# Nanobody variants against a histidine kinase

The nanobody in this series covered a largely helical surface of a histidine kinase from Nitrobacteraceae, whose sequence here may represent a single domain. Methionines and acidic side chains lined this surface, with strands and loops alongside.

Target sequence: MTPDHSCIPAVVLIVEDEMMLRMSAVDMVEDAGYTPLEAQDAAEAVAILESRSDVALICTDIQMPGQMDGVGLAHAVHARWPVIKIIVVSGQLKLQDLDLPPRSRFLGKPLNAGEVIAEMRDMIGHA

Starting nanobody (VHH): ELQLVESGGGLVQAGGSLTVSCAASGFTFSDSIMGWSRQAPGKERELVAGINSKGRTRYADTVKGRFTISRDNAKNTLYLQMNSLKPEDTAMYYCARLNEGGVFSPLDFAYWGQGTQVTVSG

Predicted structure:
Amino acid sequence: MTPDHSCIPAVVLIVEDEMMLRMSAVDMVEDAGYTPLEAQDAAEAVAILESRSDVALICTDIQMPGQMDGVGLAHAVHARWPVIKIIVVSGQLKLQDLDLPPRSRFLGKPLNAGEVIAEMRDMIGHA
Amino acid sequence: ELQLVESGGGLVQAGGSLTVSCAASGFTFSDSIMGWSRQAPGKERELVAGINSKGRTRYADTVKGRFTISRDNAKNTLYLQMNSLKPEDTAMYYCARLNEGGVFSPLDFAYWGQGTQVTVSG
Repeated sequence: MTPDHSCIPAVVLIVEDEMMLRMSAVDMVEDAGYTPLEAQDAAEAVAILESRSDVALICTDIQMPGQMDGVGLAHAVHARWPVIKIIVVSGQLKLQDLDLPPRSRFLGKPLNAGEVIAEMRDMIGHA
Repeated sequence: ELQLVESGGGLVQAGGSLTVSCAASGFTFSDSIMGWSRQAPGKERELVAGINSKGRTRYADTVKGRFTISRDNAKNTLYLQMNSLKPEDTAMYYCARLNEGGVFSPLDFAYWGQGTQVTVSG
């Protein structure tokens, strides 16, 4: 069997509870040339990460329903999958009020797609 | 002036099918992100389906596999085809347009129509 010579685009997991915002974020990631995955809460995100070994970056909103919010998810990812890059998105502008894991990147809303993709490219390279 | 007018609701037996539609005016429909929500008496409004300008769709788990959202950009019309209807699908159905915002913005459906009633009887 001959190896596939195609590069597989980096895998980005989007975590967003609102399905329309999640759809828009997935479109953004796909349009940038990455492979998007999606989860609607932290539990689904963790299940995806447990089942895969190829996720390069997780981008999560802080405020989500369920037992774990986006800050909690960021800490879980940092502890269990330290190679995965983390972007946390919030409407709150006081980063120093957030207990984020080391080397996480914080993006304050409002954001455009270019801002988010620029951070992804800086963290994990072009797709 | 932005207007969204839902129609096509009615009474249908459980297991049956119904299509509701939404006539849109006052904006460039083909560029829009559109959705359907529903509200049953005593319950919170639930967004059940969405469609973007490229035709990508998303569905709430409660309706996935049974409902299909679609759009006809030539007619400025949004559709929701509902199959395998259940009594718990009984609700007022509203179409809405998502306001343009940044990514990860708070939910910004700025406009809702007056709704169309769907009643599913056993």

All structures and outcomes below came from computer prediction, and none was measured in an experiment. Residues are numbered sequentially along each chain, without an antibody numbering scheme.

At the start, the binder's CDR2 loop faced the target's acidic D27, E30, D31 and E38, while framework L47 lay against target M19 and M20. In CDR3, V103, F104 and F109 made mostly nonpolar contacts. Each variant was compared with the current lead, the best design up to that point.

## I to L at position 51, N to H at 52, K to Y at 54

Together, these CDR2 changes were predicted to impair binding. Binder I51 had grazed target M23, N52 had hydrogen-bonded to D27, and K54 had formed a salt bridge with D31. Losing those polar partners may have mattered, but the variant could not be placed reliably on the target.

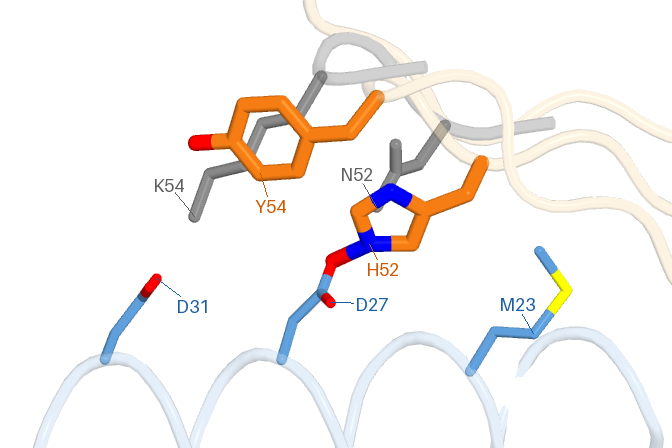
N to H at position 52 and K to Y at 54, with old side chains gray, new ones orange, and target M23, D27 and D31 blue. These views use one predicted model apiece and draw its polar contacts as dashes; only those that persist from model to model count as bonds in the text.

## P to S at position 106

This CDR3 change left predicted binding about the same. Proline had only brushed target L21, and serine made no lasting contact, suggesting that the ring contributed little. The starting design remained the current lead.

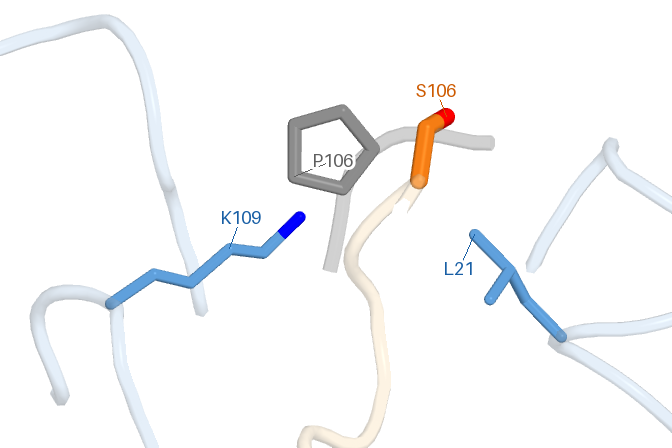
P to S at position 106, near target L21 and K109.

## S to G at position 105

With glycine at this CDR3 position, the modelled interaction got stronger. Serine had lightly touched target L21 and K109. Glycine kept only the touch on L21, while binder V103 gained contact with target A113, perhaps through a small loop adjustment. This variant became the current lead.

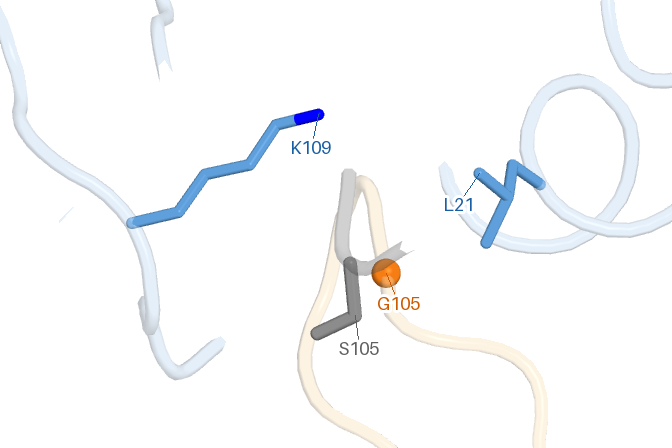
S to G at position 105, beside target L21 and K109.

## L to G at position 98, L to V at 107, A to Y at 110

The predicted effect of this CDR3 combination was negative. Binder L107 had rested against target E18, M20 and L21, whereas the shorter valine only skimmed the last two. Positions 98 and 110 had no stable target contact before or after, but could have affected loop shape, so the cause remained unresolved.

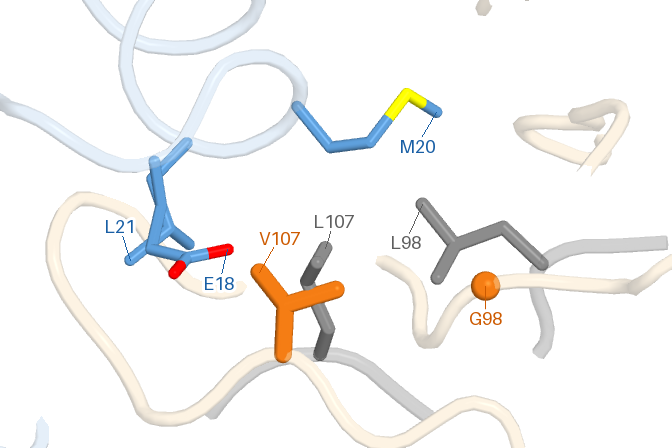
L to V at position 107 and L to G at 98, with target E18, M20 and L21.

## V to M at position 103

Methionine here made little difference to predicted binding. Valine had contacted target M28, N112 and A113 and shared a backbone hydrogen bond with L111. The longer side chain lay against A25, M28 and V116 instead, apparently an even trade, and was not kept.

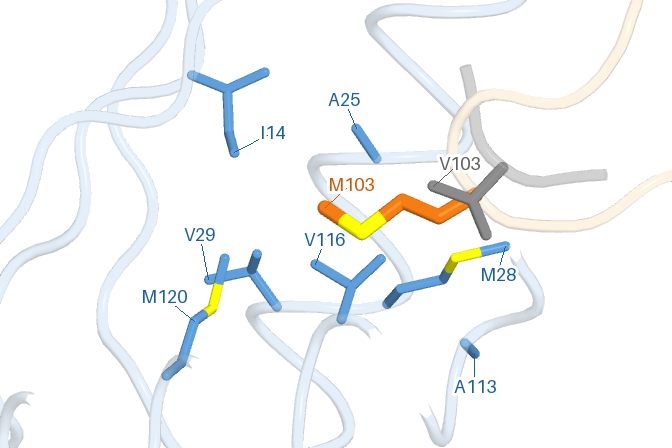
V to M at position 103, among target residues including A25, M28, A113 and V116.

## N to R at position 52

The arginine variant was predicted to bind more weakly. Asparagine's hydrogen bond to target D27 gave way to salt bridges with D27 and E30, but binder R56 lost its own bridge to D27 and its contact with M23. The two arginines may have competed for one acidic patch: a new salt bridge can displace an existing one.

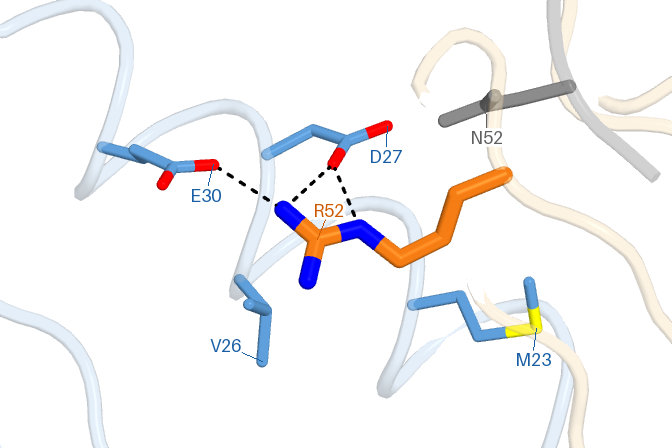
N to R at position 52, with target M23, V26, D27 and E30.

## F to G at position 104

Removing this CDR3 ring made the nanobody less likely to bind, by the model. Phenylalanine had nestled among target I14, A25, C59, V89 and K109. Glycine held no steady contact and the binder shifted, suggesting that the ring anchored it in a mostly hydrophobic pocket.

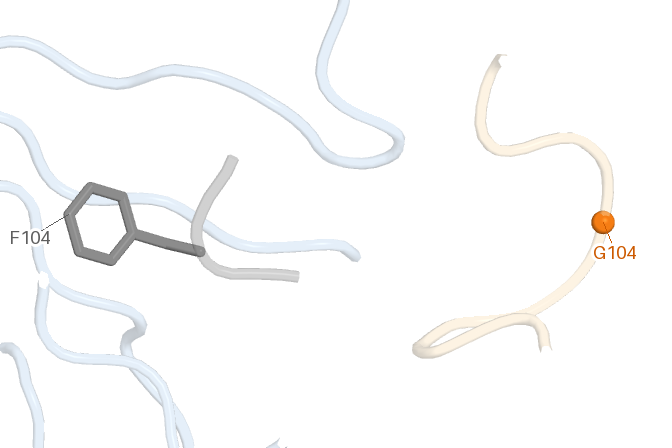
F to G at position 104, with the old binder overlaid on the new pose and no target residue near enough to draw.

## I to Y at position 51, K to V at 54, R to Y at 56

These CDR2 changes had a strongly negative predicted effect. Binder I51 had made only glancing contacts, but K54 had paired with target D31, and R56 with D27 and E30. Removing two positive charges opposite these acids was a plausible cause, although no dependable complex emerged to show it.

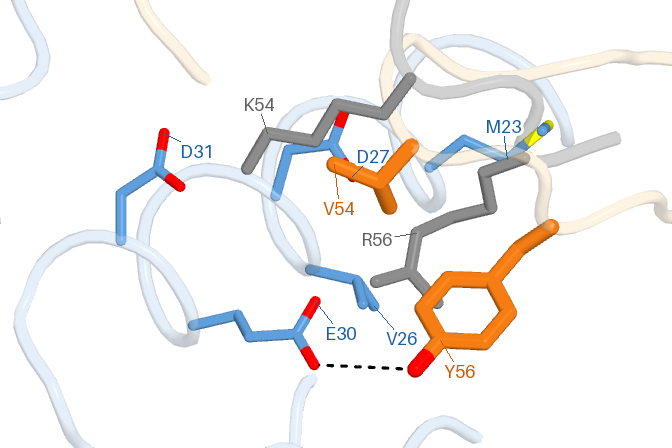
R to Y at position 56 and K to V at 54, with target residues including D27, E30 and D31.

## L to T at position 107

Threonine at this CDR3 position was predicted to improve binding greatly. Leucine had pressed against target E18, M20 and L21, while threonine made no persistent contact. However, binder I33 in CDR1 gained packing against target M20, M23 and S24, so the smaller, more polar residue may have let the binder settle differently. The variant, carrying G105 and T107, became the current lead.

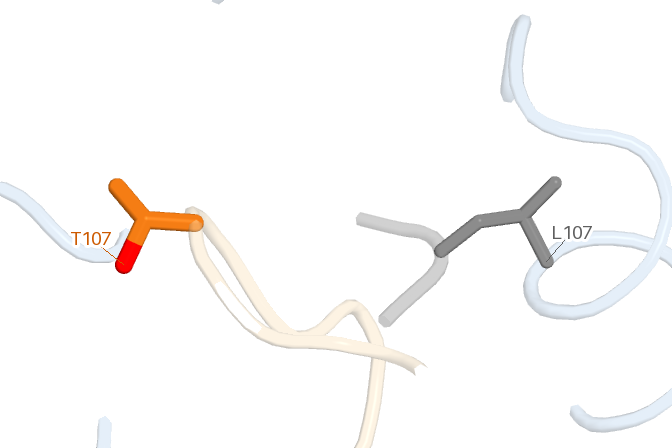
L to T at position 107, with the old binder superimposed on the new pose and no target residue within drawing range.

## F to G at position 104, alongside T107

In this background, the modelled interaction got much weaker with glycine. The ring's contacts with target I14, A25, C59 and V89 vanished, leaving faint touches on L21 and K109. Binder T107 evidently could not compensate for an empty pocket.

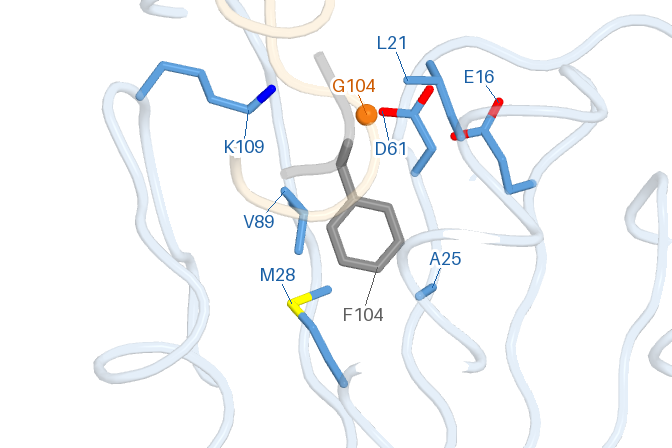
F to G at position 104, with target residues including L21, A25, V89 and K109.

## L to F at position 98

With phenylalanine near the base of CDR3, the binder was predicted to bind far more weakly. In the current lead, L98 now lay against target M20. Phenylalanine did too, but binder I33 and A96 lost their contacts with that methionine, as though the larger ring had crowded them out.

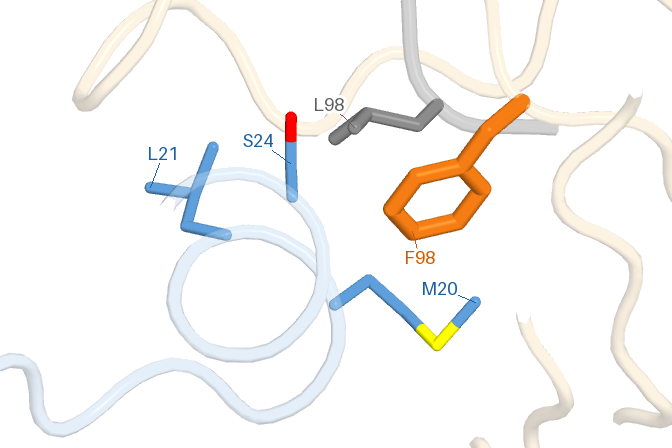
L to F at position 98, beside target M20, L21 and S24.

## I to Y at position 51, L to V at 98, P to E at 106

This combination was predicted to impair binding severely. Position 51 still grazed target M23, valine still met M20, and glutamate only brushed L21 and K109. Elsewhere, binder L47 lost target M19, and binder V103 lost its backbone bond to L111. These modest differences did not readily explain so large a drop.

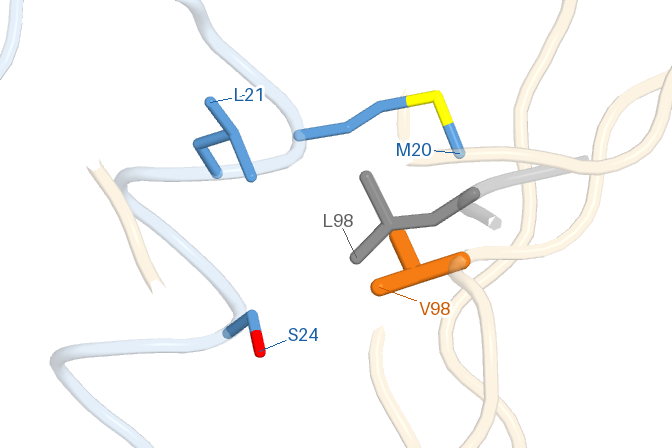
L to V at position 98, with target M20, L21 and S24.

## L to Q at position 98

Glutamine made binding much less likely, by the model. It scarcely reached target M20, which also lost contact with binder A96. A polar amide probably suited this methionine less well than leucine's hydrocarbon chain.

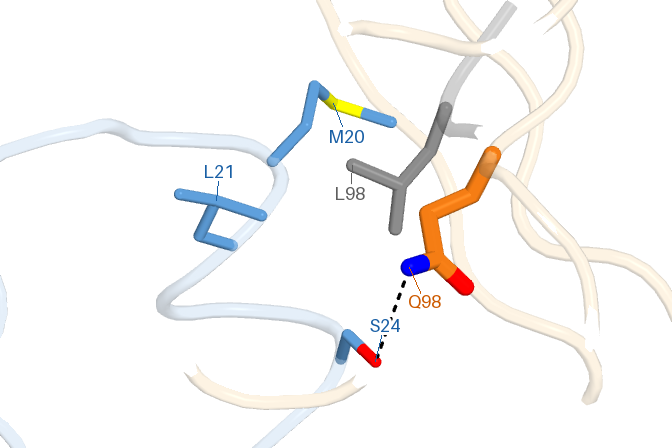
L to Q at position 98, near target M20, L21 and S24.

## R to L at position 58

The predicted effect of this CDR2 change was strongly negative. Arginine had lain along target M19 and M23 while forming a salt bridge with E38. The variant had no reliable placement, plausibly because leucine offers nonpolar surface without arginine's reach or charge.

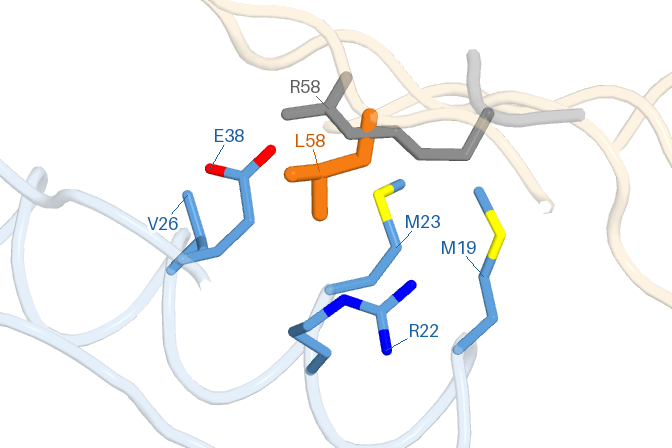
R to L at position 58, with target residues including M19, M23 and E38.

## M to H at position 34, I to P at 51, N to R at 52

The modelled interaction became far weaker with these CDR1 and CDR2 changes. Binder M34 and I51 had hardly touched the target, while N52 had hydrogen-bonded to D27. No trustworthy complex was obtained. Arginine had already been unfavorable alone in an earlier lead, and the other changes may have disturbed the nanobody's fold.

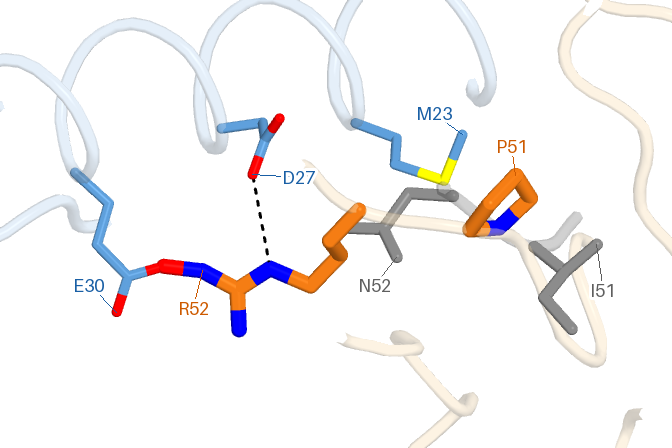
N to R at position 52 and I to P at 51, with target M23, D27 and E30.

## N to K at position 52, F to Y at 104, P to Y at 106

This variant was predicted to bind much more weakly. Binder N52 had engaged target D27, F104 had filled the pocket, and P106 had lacked a stable contact. Burying tyrosine's hydroxyl in the pocket could be costly, but with simultaneous changes and an uncertain pose, that remained conjecture.

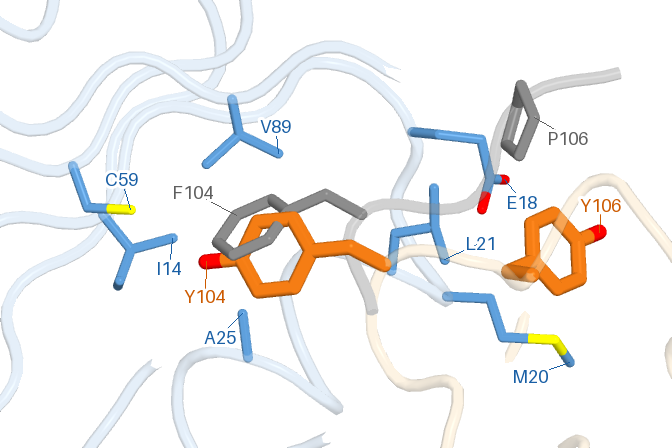
F to Y at position 104 and P to Y at 106, with target residues including I14, L21, A25, C59 and V89.

## G to A at position 102, G to S at 105, P to G at 106

With these CDR3 changes, the nanobody was predicted to bind more tightly. Both original glycines had made only light contact. Now the backbone of A102 hydrogen-bonded to target S24, S105 rested on L21, and G106 brushed L21 and K109. Binder V103 gained contact with S24 but lost its backbone bond to L111.

Serine's return at 105 suggested that the preference there might depend on its neighbors, although no change was isolated. All three were carried into the current lead.

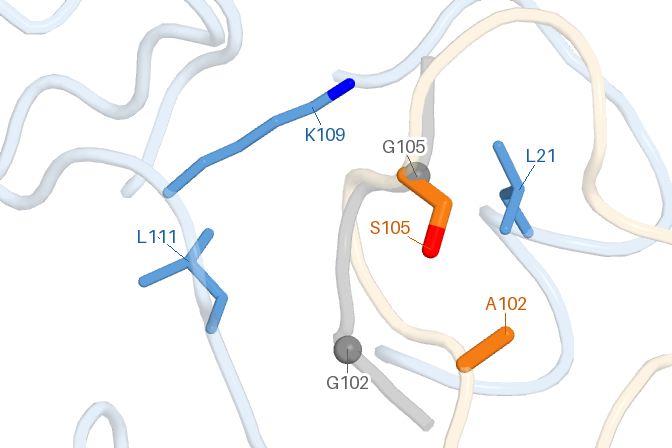
G to S at position 105 and G to A at 102, with target L21, K109 and L111.

## F to Y at position 109

Adding a hydroxyl to this CDR3 ring was roughly neutral in the prediction. Tyrosine kept the packing against target E18 and L21 and added a hydrogen bond to E18, which may merely have replaced bonds to water. The change was not kept.

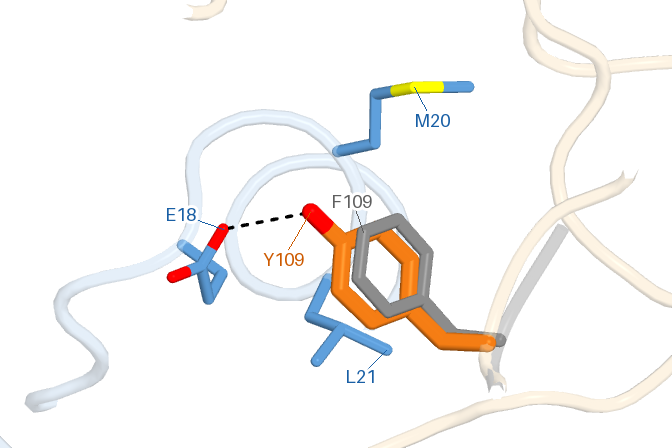
F to Y at position 109, beside target E18, M20 and L21.

## The overall best design

The best design differed from the start by G to A at position 102, P to G at 106 and L to T at 107, with position 105 back at serine. It was predicted to bind far more tightly than the start, and its interface was modelled with confidence.

Final sequence: ELQLVESGGGLVQAGGSLTVSCAASGFTFSDSIMGWSRQAPGKERELVAGINSKGRTRYADTVKGRFTISRDNAKNTLYLQMNSLKPEDTAMYYCARLNEGAVFSGTDFAYWGQGTQVTVSG

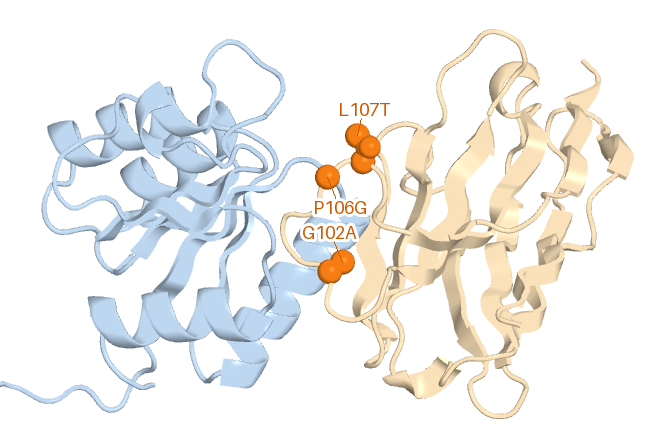
The whole final complex, with the target pale blue, the binder pale orange and side chains that differ from the start as orange spheres.

## What this target wants from a binder

The predictions favored phenylalanine at binder position 104, filling the pocket formed by target I14, A25, C59 and V89. They also favored a nonpolar cluster of binder I33, L47, A96 and L98 around target M20, with leucine at 98 much preferred to a bulkier or polar residue.

Opposite the target's acids, the favored arrangement paired binder K54 with D31, R56 with D27 and E30, and R58 with E38, while a small, neutral N52 hydrogen-bonded to D27. Of those three positive residues, only R58 was tested alone.

In CDR3, the predictions preferred threonine to leucine at 107, along with the small residues A102, S105 and G106 as a set. Methionine at 103 and tyrosine at 109 were tolerated without gain. The changes to avoid, by the model, were emptying the pocket at 104, crowding or polarizing position 98, placing arginine at 52, and stripping positive charge from CDR2.